Reading the interface of a minibinder for a TipAS domain

The surface this binder covers is built mostly from helices, with a few loop residues, and mixes aromatic, aliphatic and charged side chains. It belongs to a TipAS antibiotic-recognition domain-containing protein from Lactobacillus, and the sequence used here may be just one domain of it.

The target sequence: MTKKADQQTEKNFNKMKVTEANLVRDLQAVVKDPSQIGKLSDKIFQNHQKWLKTIMPNYTPEIHLAIVNSYEKDKRYQSYYDDKAGKGATKALIKIVNEHLAS

The starting minibinder, 92 residues long: SSAEKAKRLRKEIRELLEELREEKAKGEPDPEELERLKKEIREKLDEFNENAQEAMLEELLPNGSYPLPGEDEEGGVDAIWKFKIEALKLIN

This is the structural model for those sequences.
């Protein structure tokens, strides 16, 4: 019983890290080739949503929007995605999430 | 606030984990003391999870910084997960 809890927690952490890697990979592709944004936007949105659901059980679209829009004002988040996926990656993520949720 | 309560619970859990390590290191660990410590740590971990999630929401909405992906410093997403995994492995 106790062993199941730590195994599940470790699996969820690994899932979060895989989701982060897939998100970075797809953002890299969009930065390298902006014409890919239409092809990859749903996957990018779904992975960022999945990442948020892993860290917070009470996910809502409103919280998701608030988080990504805060990235515009937070250099730590801009550096995180842009350093890993290339300059412009954070702006692409913000745009993709807003397009999926704001309309 | 949930952030202050989560910080207090983390400190209490670390103290209990140290007590658990010390009891495990004895030549003849007391099984009843081991089970008492593990039960208390599990209960506080459950309470910590509830308060840490609420603290992230409180930090999001009014004044806080959001958790960073991959951050290992205290309060970051990876640090919170690694703390939970460490504690759970120790009480198994």

Every structure and every effect on binding below is a computational judgment drawn from a predicted interface, not a measurement. Each round makes mutations in the parent, meaning the best binder so far. At first that is the starting design, which cannot be placed on the target with confidence.

Does the E18K/Y66A variant represent an improvement in predicted binding? No, it is neither better nor worse, and the parent stays. The small A66, in the binder's loop, lies against target I67 and Y77 and makes a backbone hydrogen bond to Y77, which needs no particular side chain. K18 reverses a charge in the binder's first helix but finds no lasting partner.

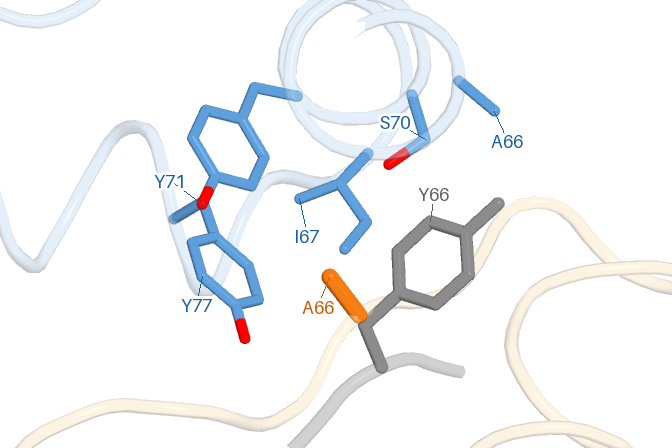
Y66A, with the old side chain in gray, the new one in orange, and target residues including I67, S70 and Y77 in blue. Each close-up shows one of several predicted models, with close polar atoms joined by dashes; some don't hold up in repeat predictions, and the text doesn't count them.

Is the binder expected to be worse than the parent after R42K/L68V? No, it is predicted to bind about the same, and neither mutation is kept. K42 preserves a positive charge in the binder's second helix and only grazes target M1. In the loop, the shorter V68 rests on target R76, to no evident advantage.

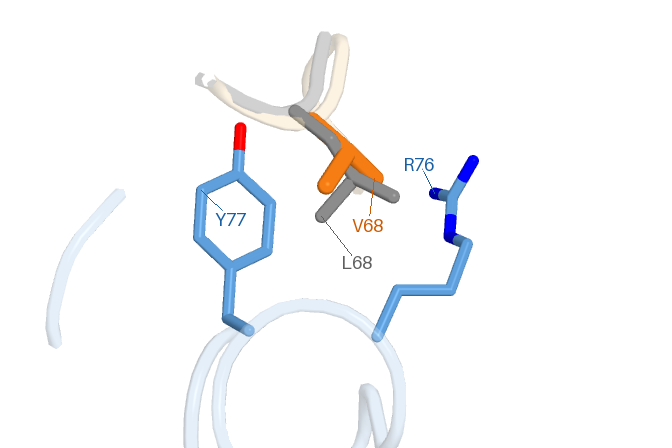
L68V beside target R76 and Y77.

True or false: the L60F/Y66A variant is predicted to outperform the parent. False, the two tie, and the parent stays. The binder gains an aromatic ring in its second helix and loses one from its loop, but its placement remains uncertain, leaving no contacts to interpret.

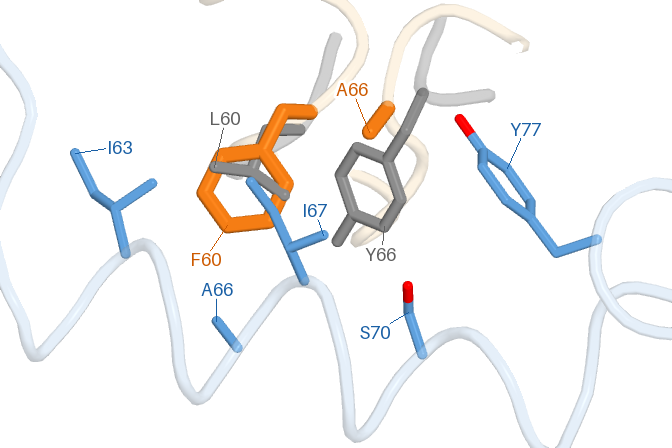
Y66A and L60F near target I63, I67, S70 and Y77.

Is the interaction with the target likely to be reinforced by S65Q/I85Y? No, it is likely undermined. A loop serine becomes a longer amide, and an isoleucine in the third helix becomes a bulky aromatic. Neither design has a reliable position on the target, so the cause is unclear.

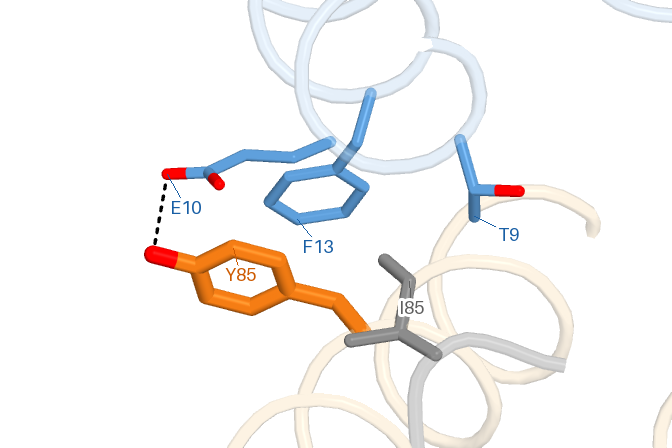
I85Y beside target T9, E10 and F13.

Does P69L/D78Q improve the computed binding? No, it is a regression. The loop gives up a proline, which restricts backbone motion, and the third helix gives up a negative charge. Either could matter, but there are no trustworthy contacts to decide between them.

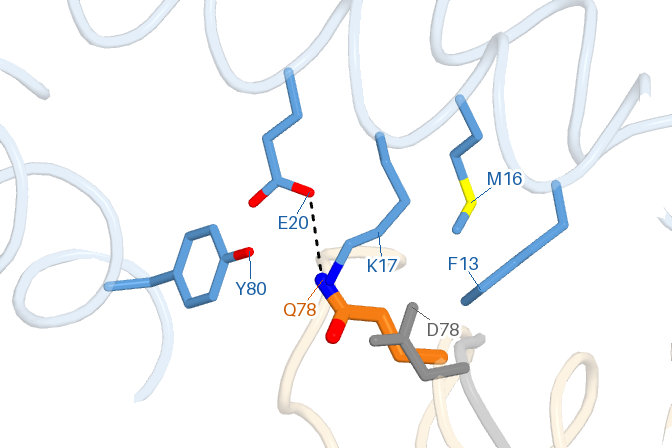
D78Q among target F13, M16, K17, E20 and Y80.

Is this a worse binder than the parent after L68W/W81N? Yes, it is predicted to bind worse. The loop acquires a large indole ring while the third helix trades its own for a small polar amide. The model cannot settle where this variant sits, so contacts do not explain the decline.

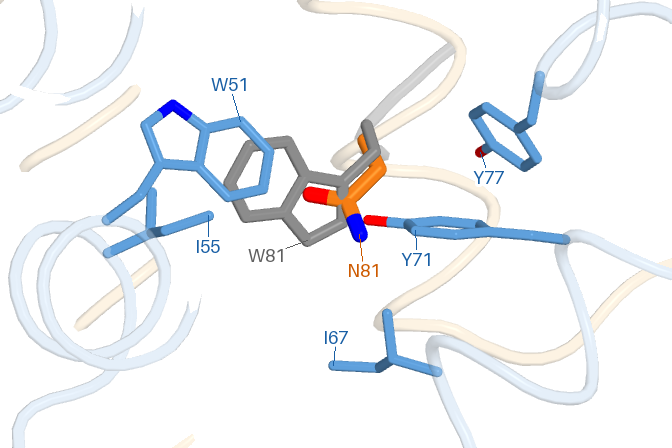
W81N near target W51, I55, I67 and Y77, with the old binder laid onto the new pose.

True or false: D78T/N92S would outperform the parent in modelled binding. False, it would underperform. The third helix loses an acid, and the binder's terminal residue becomes smaller. Placement is again uncertain. Both pairs that remove binder D78 have fared worse, which hints at a role for it without isolating one.

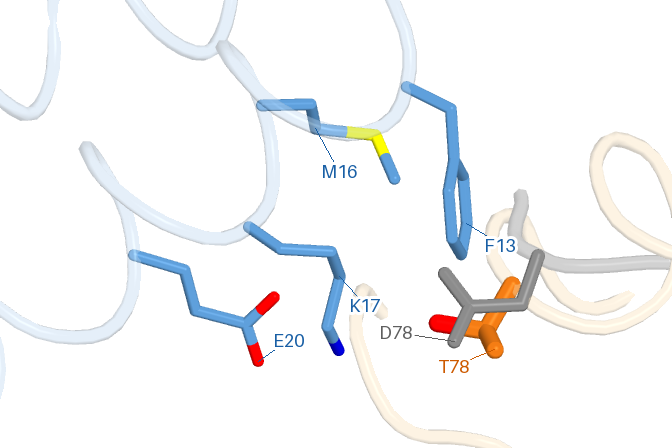
D78T beside target F13, M16, K17 and E20.

Is G70A/I85Y likely to reinforce the interaction? No, it is predicted to weaken it, and the starting design remains the parent. Alanine limits the loop's freedom where glycine was, and tyrosine again enlarges position 85 in the third helix. Having appeared in two setbacks, I85Y is a suspect, although no dependable structure shows why.

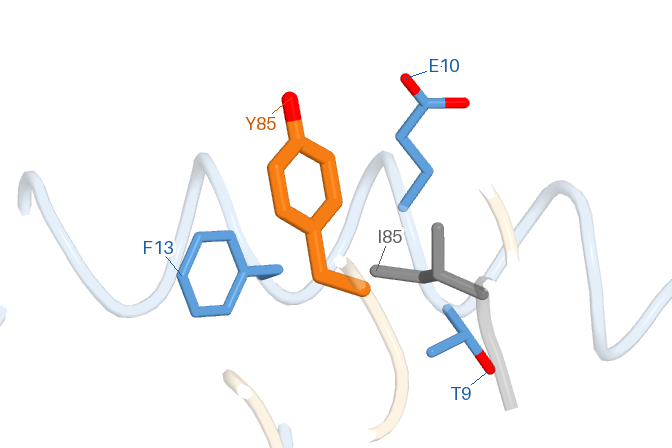
I85Y with target T9, E10 and F13 around it.

Does the N49F/V77I variant represent an improvement in predicted binding? Yes, a large one, and it becomes the parent. The binder now has a well-defined position, with I77 in its third helix nestled against target M16, W51 and I55. Isoleucine is one carbon larger than valine and plausibly fills this hydrophobic patch better. F49, in the binder's second helix, makes no consistent contact with the target, but it could help indirectly, so the credit belongs to the pair.

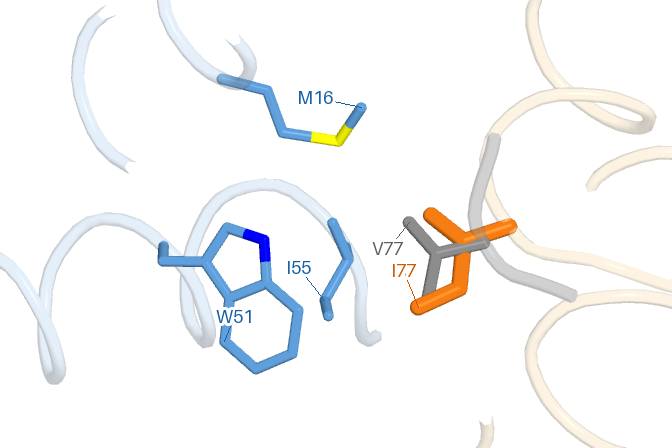
V77I beside target M16, W51 and I55.

Is the binder worse than the parent after L68V/K89Y? Yes, its predicted binding is far worse. In the parent, loop residue L68 lies against target R76, Y77 and Y80, while K89 in the third helix forms a salt bridge with target E10. Valine has less reach and tyrosine has no positive charge, which may be why the variant loses its defined position. L68V was part of an earlier tie, but that parent had no settled interface to lose.

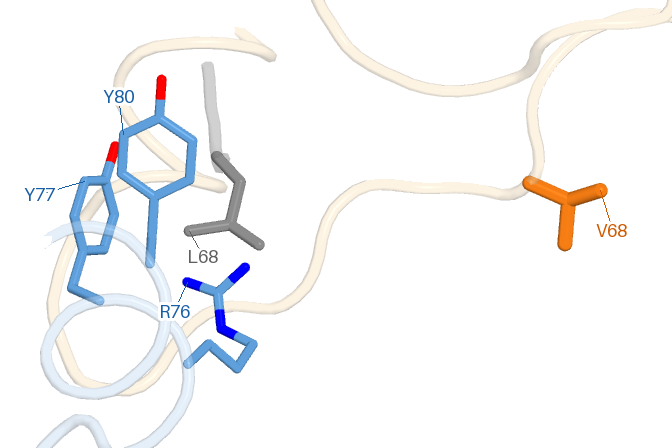
L68V near target R76, Y77 and Y80, with the variant laid onto the parent's pose.

True or false: P69I/I85H is expected to outperform the parent. False, it falls far behind. The parent's loop residue P69 sits among target E20, W51, Y77 and Y80, and its third-helix I85 covers target T9, E10 and F13. The variant can no longer be placed reliably. Proline fits well against aromatic rings, and histidine is more polar than isoleucine, so either mutation could spoil the fit.

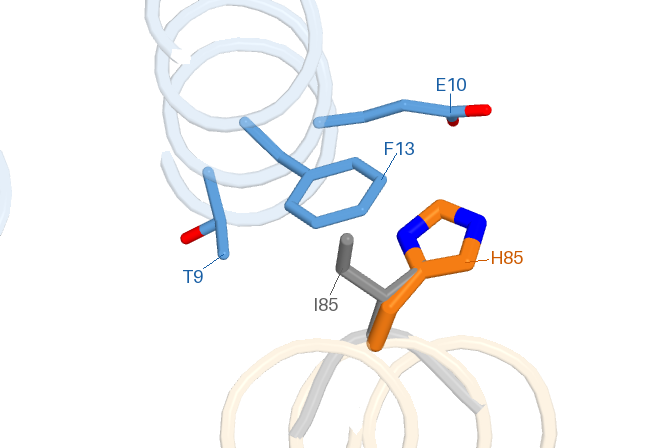
I85H near target T9, E10 and F13, with the variant superimposed on the parent's pose.

Is the interaction likely to be reinforced by P62E/L88Q? Yes, it is predicted to be stronger, and both mutations are carried forward. In the binder's third helix, L88 simply rests against target D6. Q88 keeps that contact and adds a hydrogen bond to target T9, suggesting that an amide suits this polar spot better than a hydrocarbon. Position 62 in the second helix has no regular target partner before or after, so any contribution from it is probably indirect.

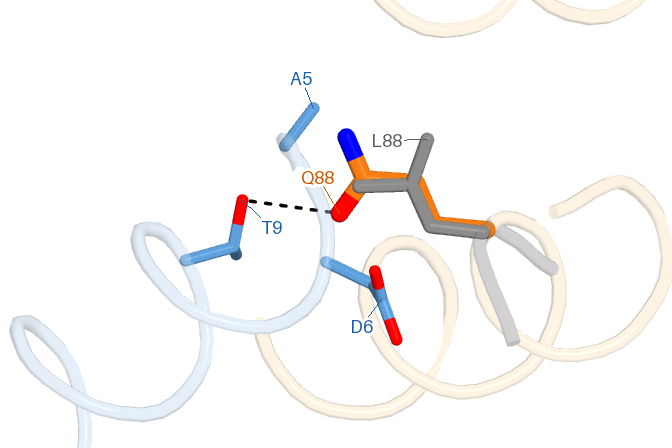
L88Q beside target A5, D6 and T9.

Does L60P/P69R improve the modelled binding? No, it is a severe regression, and the binder's position becomes uncertain. The parent's L60 touches target I67 from the second helix, which a proline could distort. In the loop, a long, charged arginine replaces the compact proline that lay against target W51, Y77 and Y80. The nearby negative charge of target E20 evidently does not rescue the pair.

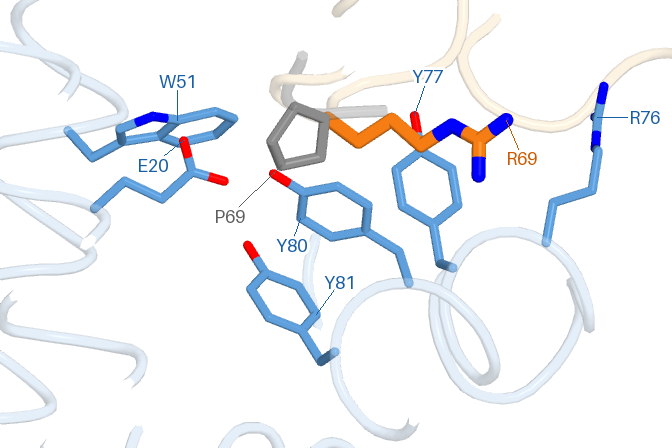
P69R among target E20, W51, R76, Y77, Y80 and Y81.

Is this a worse binder than the parent after I77V/Q88L? Yes, it is predicted to bind far worse. Both third-helix positions return to their starting residues. Binder V77 still reaches target M16 and I55 but no longer W51, and binder L88 stays on target D6 without the hydrogen bond to T9. The binder retains F49 and E62, so those two cannot sustain the earlier gains by themselves.

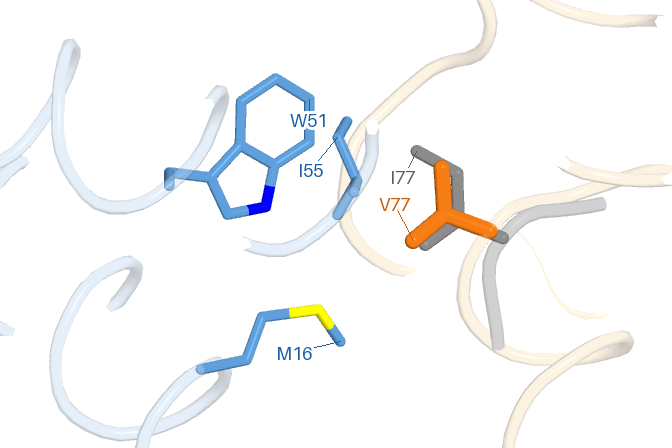
I77V beside target M16, W51 and I55.

True or false: K82E/I85R would outperform the parent in computed binding. False, it would underperform by a wide margin. Both third-helix residues still touch target F13, and R85 even forms a salt bridge with target E10. However, the contact of position 85 with target T9 disappears, binder I77 leaves target M16, and binder D78 leaves target F13. A new charge pair seems a poor exchange for close packing along the helix.

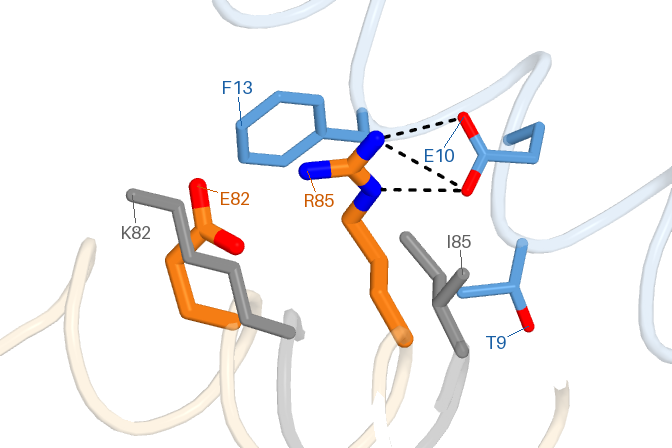
I85R and K82E near target T9, E10 and F13.

Is W81H/N92R likely to reinforce the interaction? No, it is predicted to undermine it. The parent's W81, in the third helix, spreads across target T9, N12, F13, M16 and T54, whereas the smaller histidine reaches only F13. At the binder's end, N92 donates a hydrogen bond to target D6, while R92 instead brings its positive charge close to target K3. Lost packing and repulsion may both contribute.

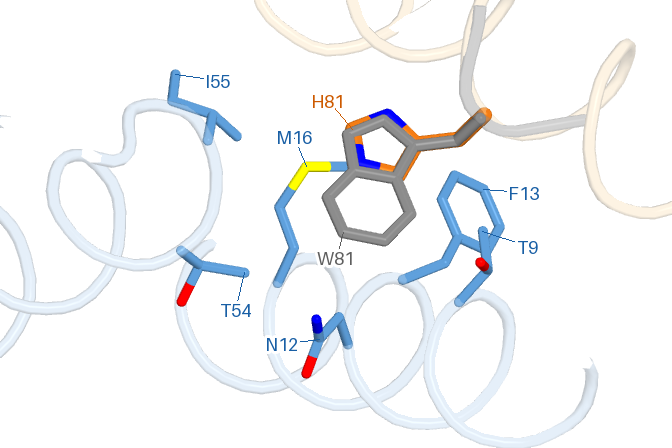
W81H among target T9, N12, F13, M16, T54 and I55.

Does the L68K/P69I variant represent an improvement in predicted binding? No, it is a large regression. In the binder's loop, K68 only brushes target R76, where leucine lay against R76, Y77 and Y80. Binder I69 still meets target W51, Y77 and Y80 but not E20, and binder W81 loses target M16. Changing the loop thus appears to disturb the seating of the third helix too.

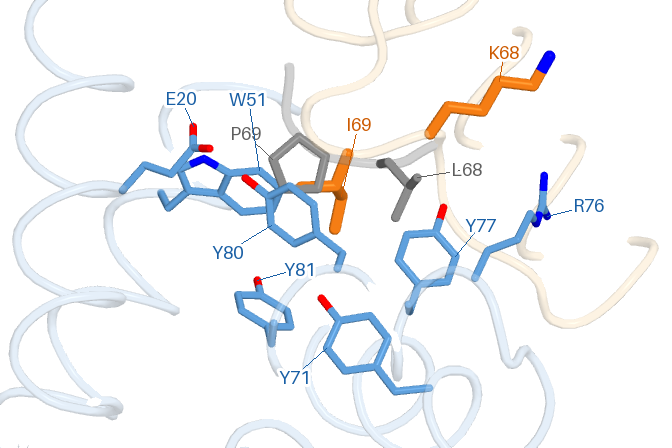
P69I and L68K near target E20, W51, R76, Y77 and Y80.

Is the binder worse than the parent after E54R/A79G? No, it is predicted to bind better, and it becomes the parent. Neither position 54 in the second helix nor position 79 in the third holds a steady contact with the target, before or after. Elsewhere, binder Q53 comes to rest on target I55, and binder P69 parts from target E20. The charge reversal or the smaller side chain may let the binder settle differently, but the contacts give no direct explanation.

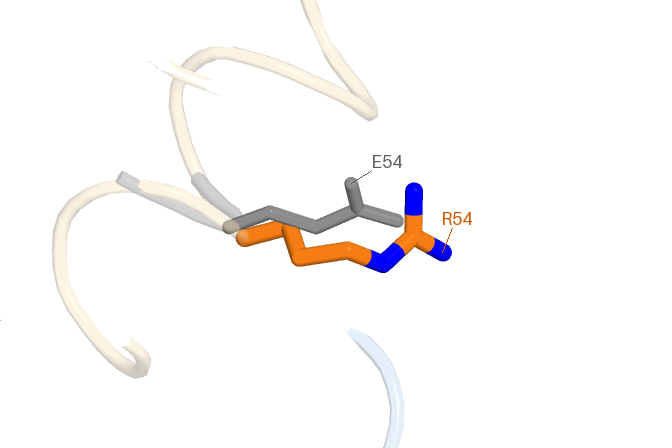
E54R, with no target residue close enough to be drawn.

True or false: R42K/P69I is predicted to outperform the parent. False, it does far worse. From the second helix, the parent's R42 lies on target T2 and forms a salt bridge with target D6. Lysine has the same charge but is shorter, and it merely skims T2. In the loop, I69 keeps target W51 and Y80 and gains E20, but loses Y77. Binder L68 also loses target Y80, and binder Q88 loses a hydrogen bond to target D6, so the damage could come from either site.

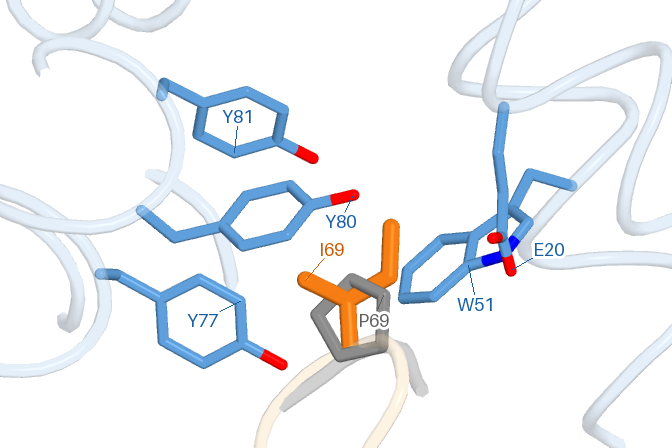
P69I among target E20, W51, Y77, Y80 and Y81.

The best design overall carries N49F/E54R/P62E/V77I/A79G/L88Q. It is predicted to bind far better than the starting design, and its interface is modelled with confidence.

Its sequence: SSAEKAKRLRKEIRELLEELREEKAKGEPDPEELERLKKEIREKLDEFFENAQRAMLEELLENGSYPLPGEDEEGGIDGIWKFKIEAQKLIN

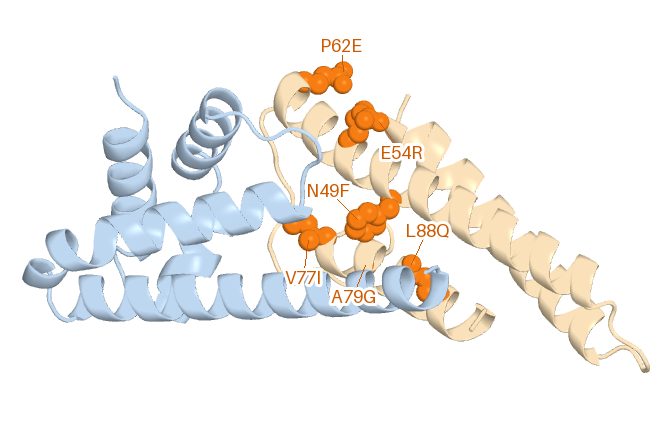
The whole final complex, with the target in pale blue, the binder in pale orange and the side chains that differ from the start as orange spheres.

What does this target want from a binder? Because the mutations came in pairs, the preference at any one position is an inference. The predictions favor a hydrophobic face on the binder's third helix: isoleucine at 77 to reach target M16, W51 and I55, a broad aromatic such as tryptophan at 81 to span target F13, M16 and their neighbors, and an aliphatic residue such as isoleucine at 85 against target T9, E10 and F13.

In the binder's loop, they favor leucine at 68 and proline at 69, which together cover target W51, R76, Y77 and Y80. Alongside, binder Y66 and P67 make backbone hydrogen bonds to target R76 and Y77 respectively, and the second helix sets L57 and L60 against target I63 and I67.

Around this core, the predictions favor matched polar partners. The binder offers arginine at 42 and asparagine at 92 to target D6, glutamine at 88 to target D6 and T9, and lysine at 89 to target E10. Its D78 pairs with target K17, although it also lies near the like charge of target E20.

The predictions disfavor variants that replace binder P69, shrink the side chain at 77 or 81, put tyrosine, histidine or arginine at 85, or give up L68 once the interface is established. Even conservative swaps deserve caution, and a new salt bridge is unlikely to pay if it costs the close fit over target F13 and M16.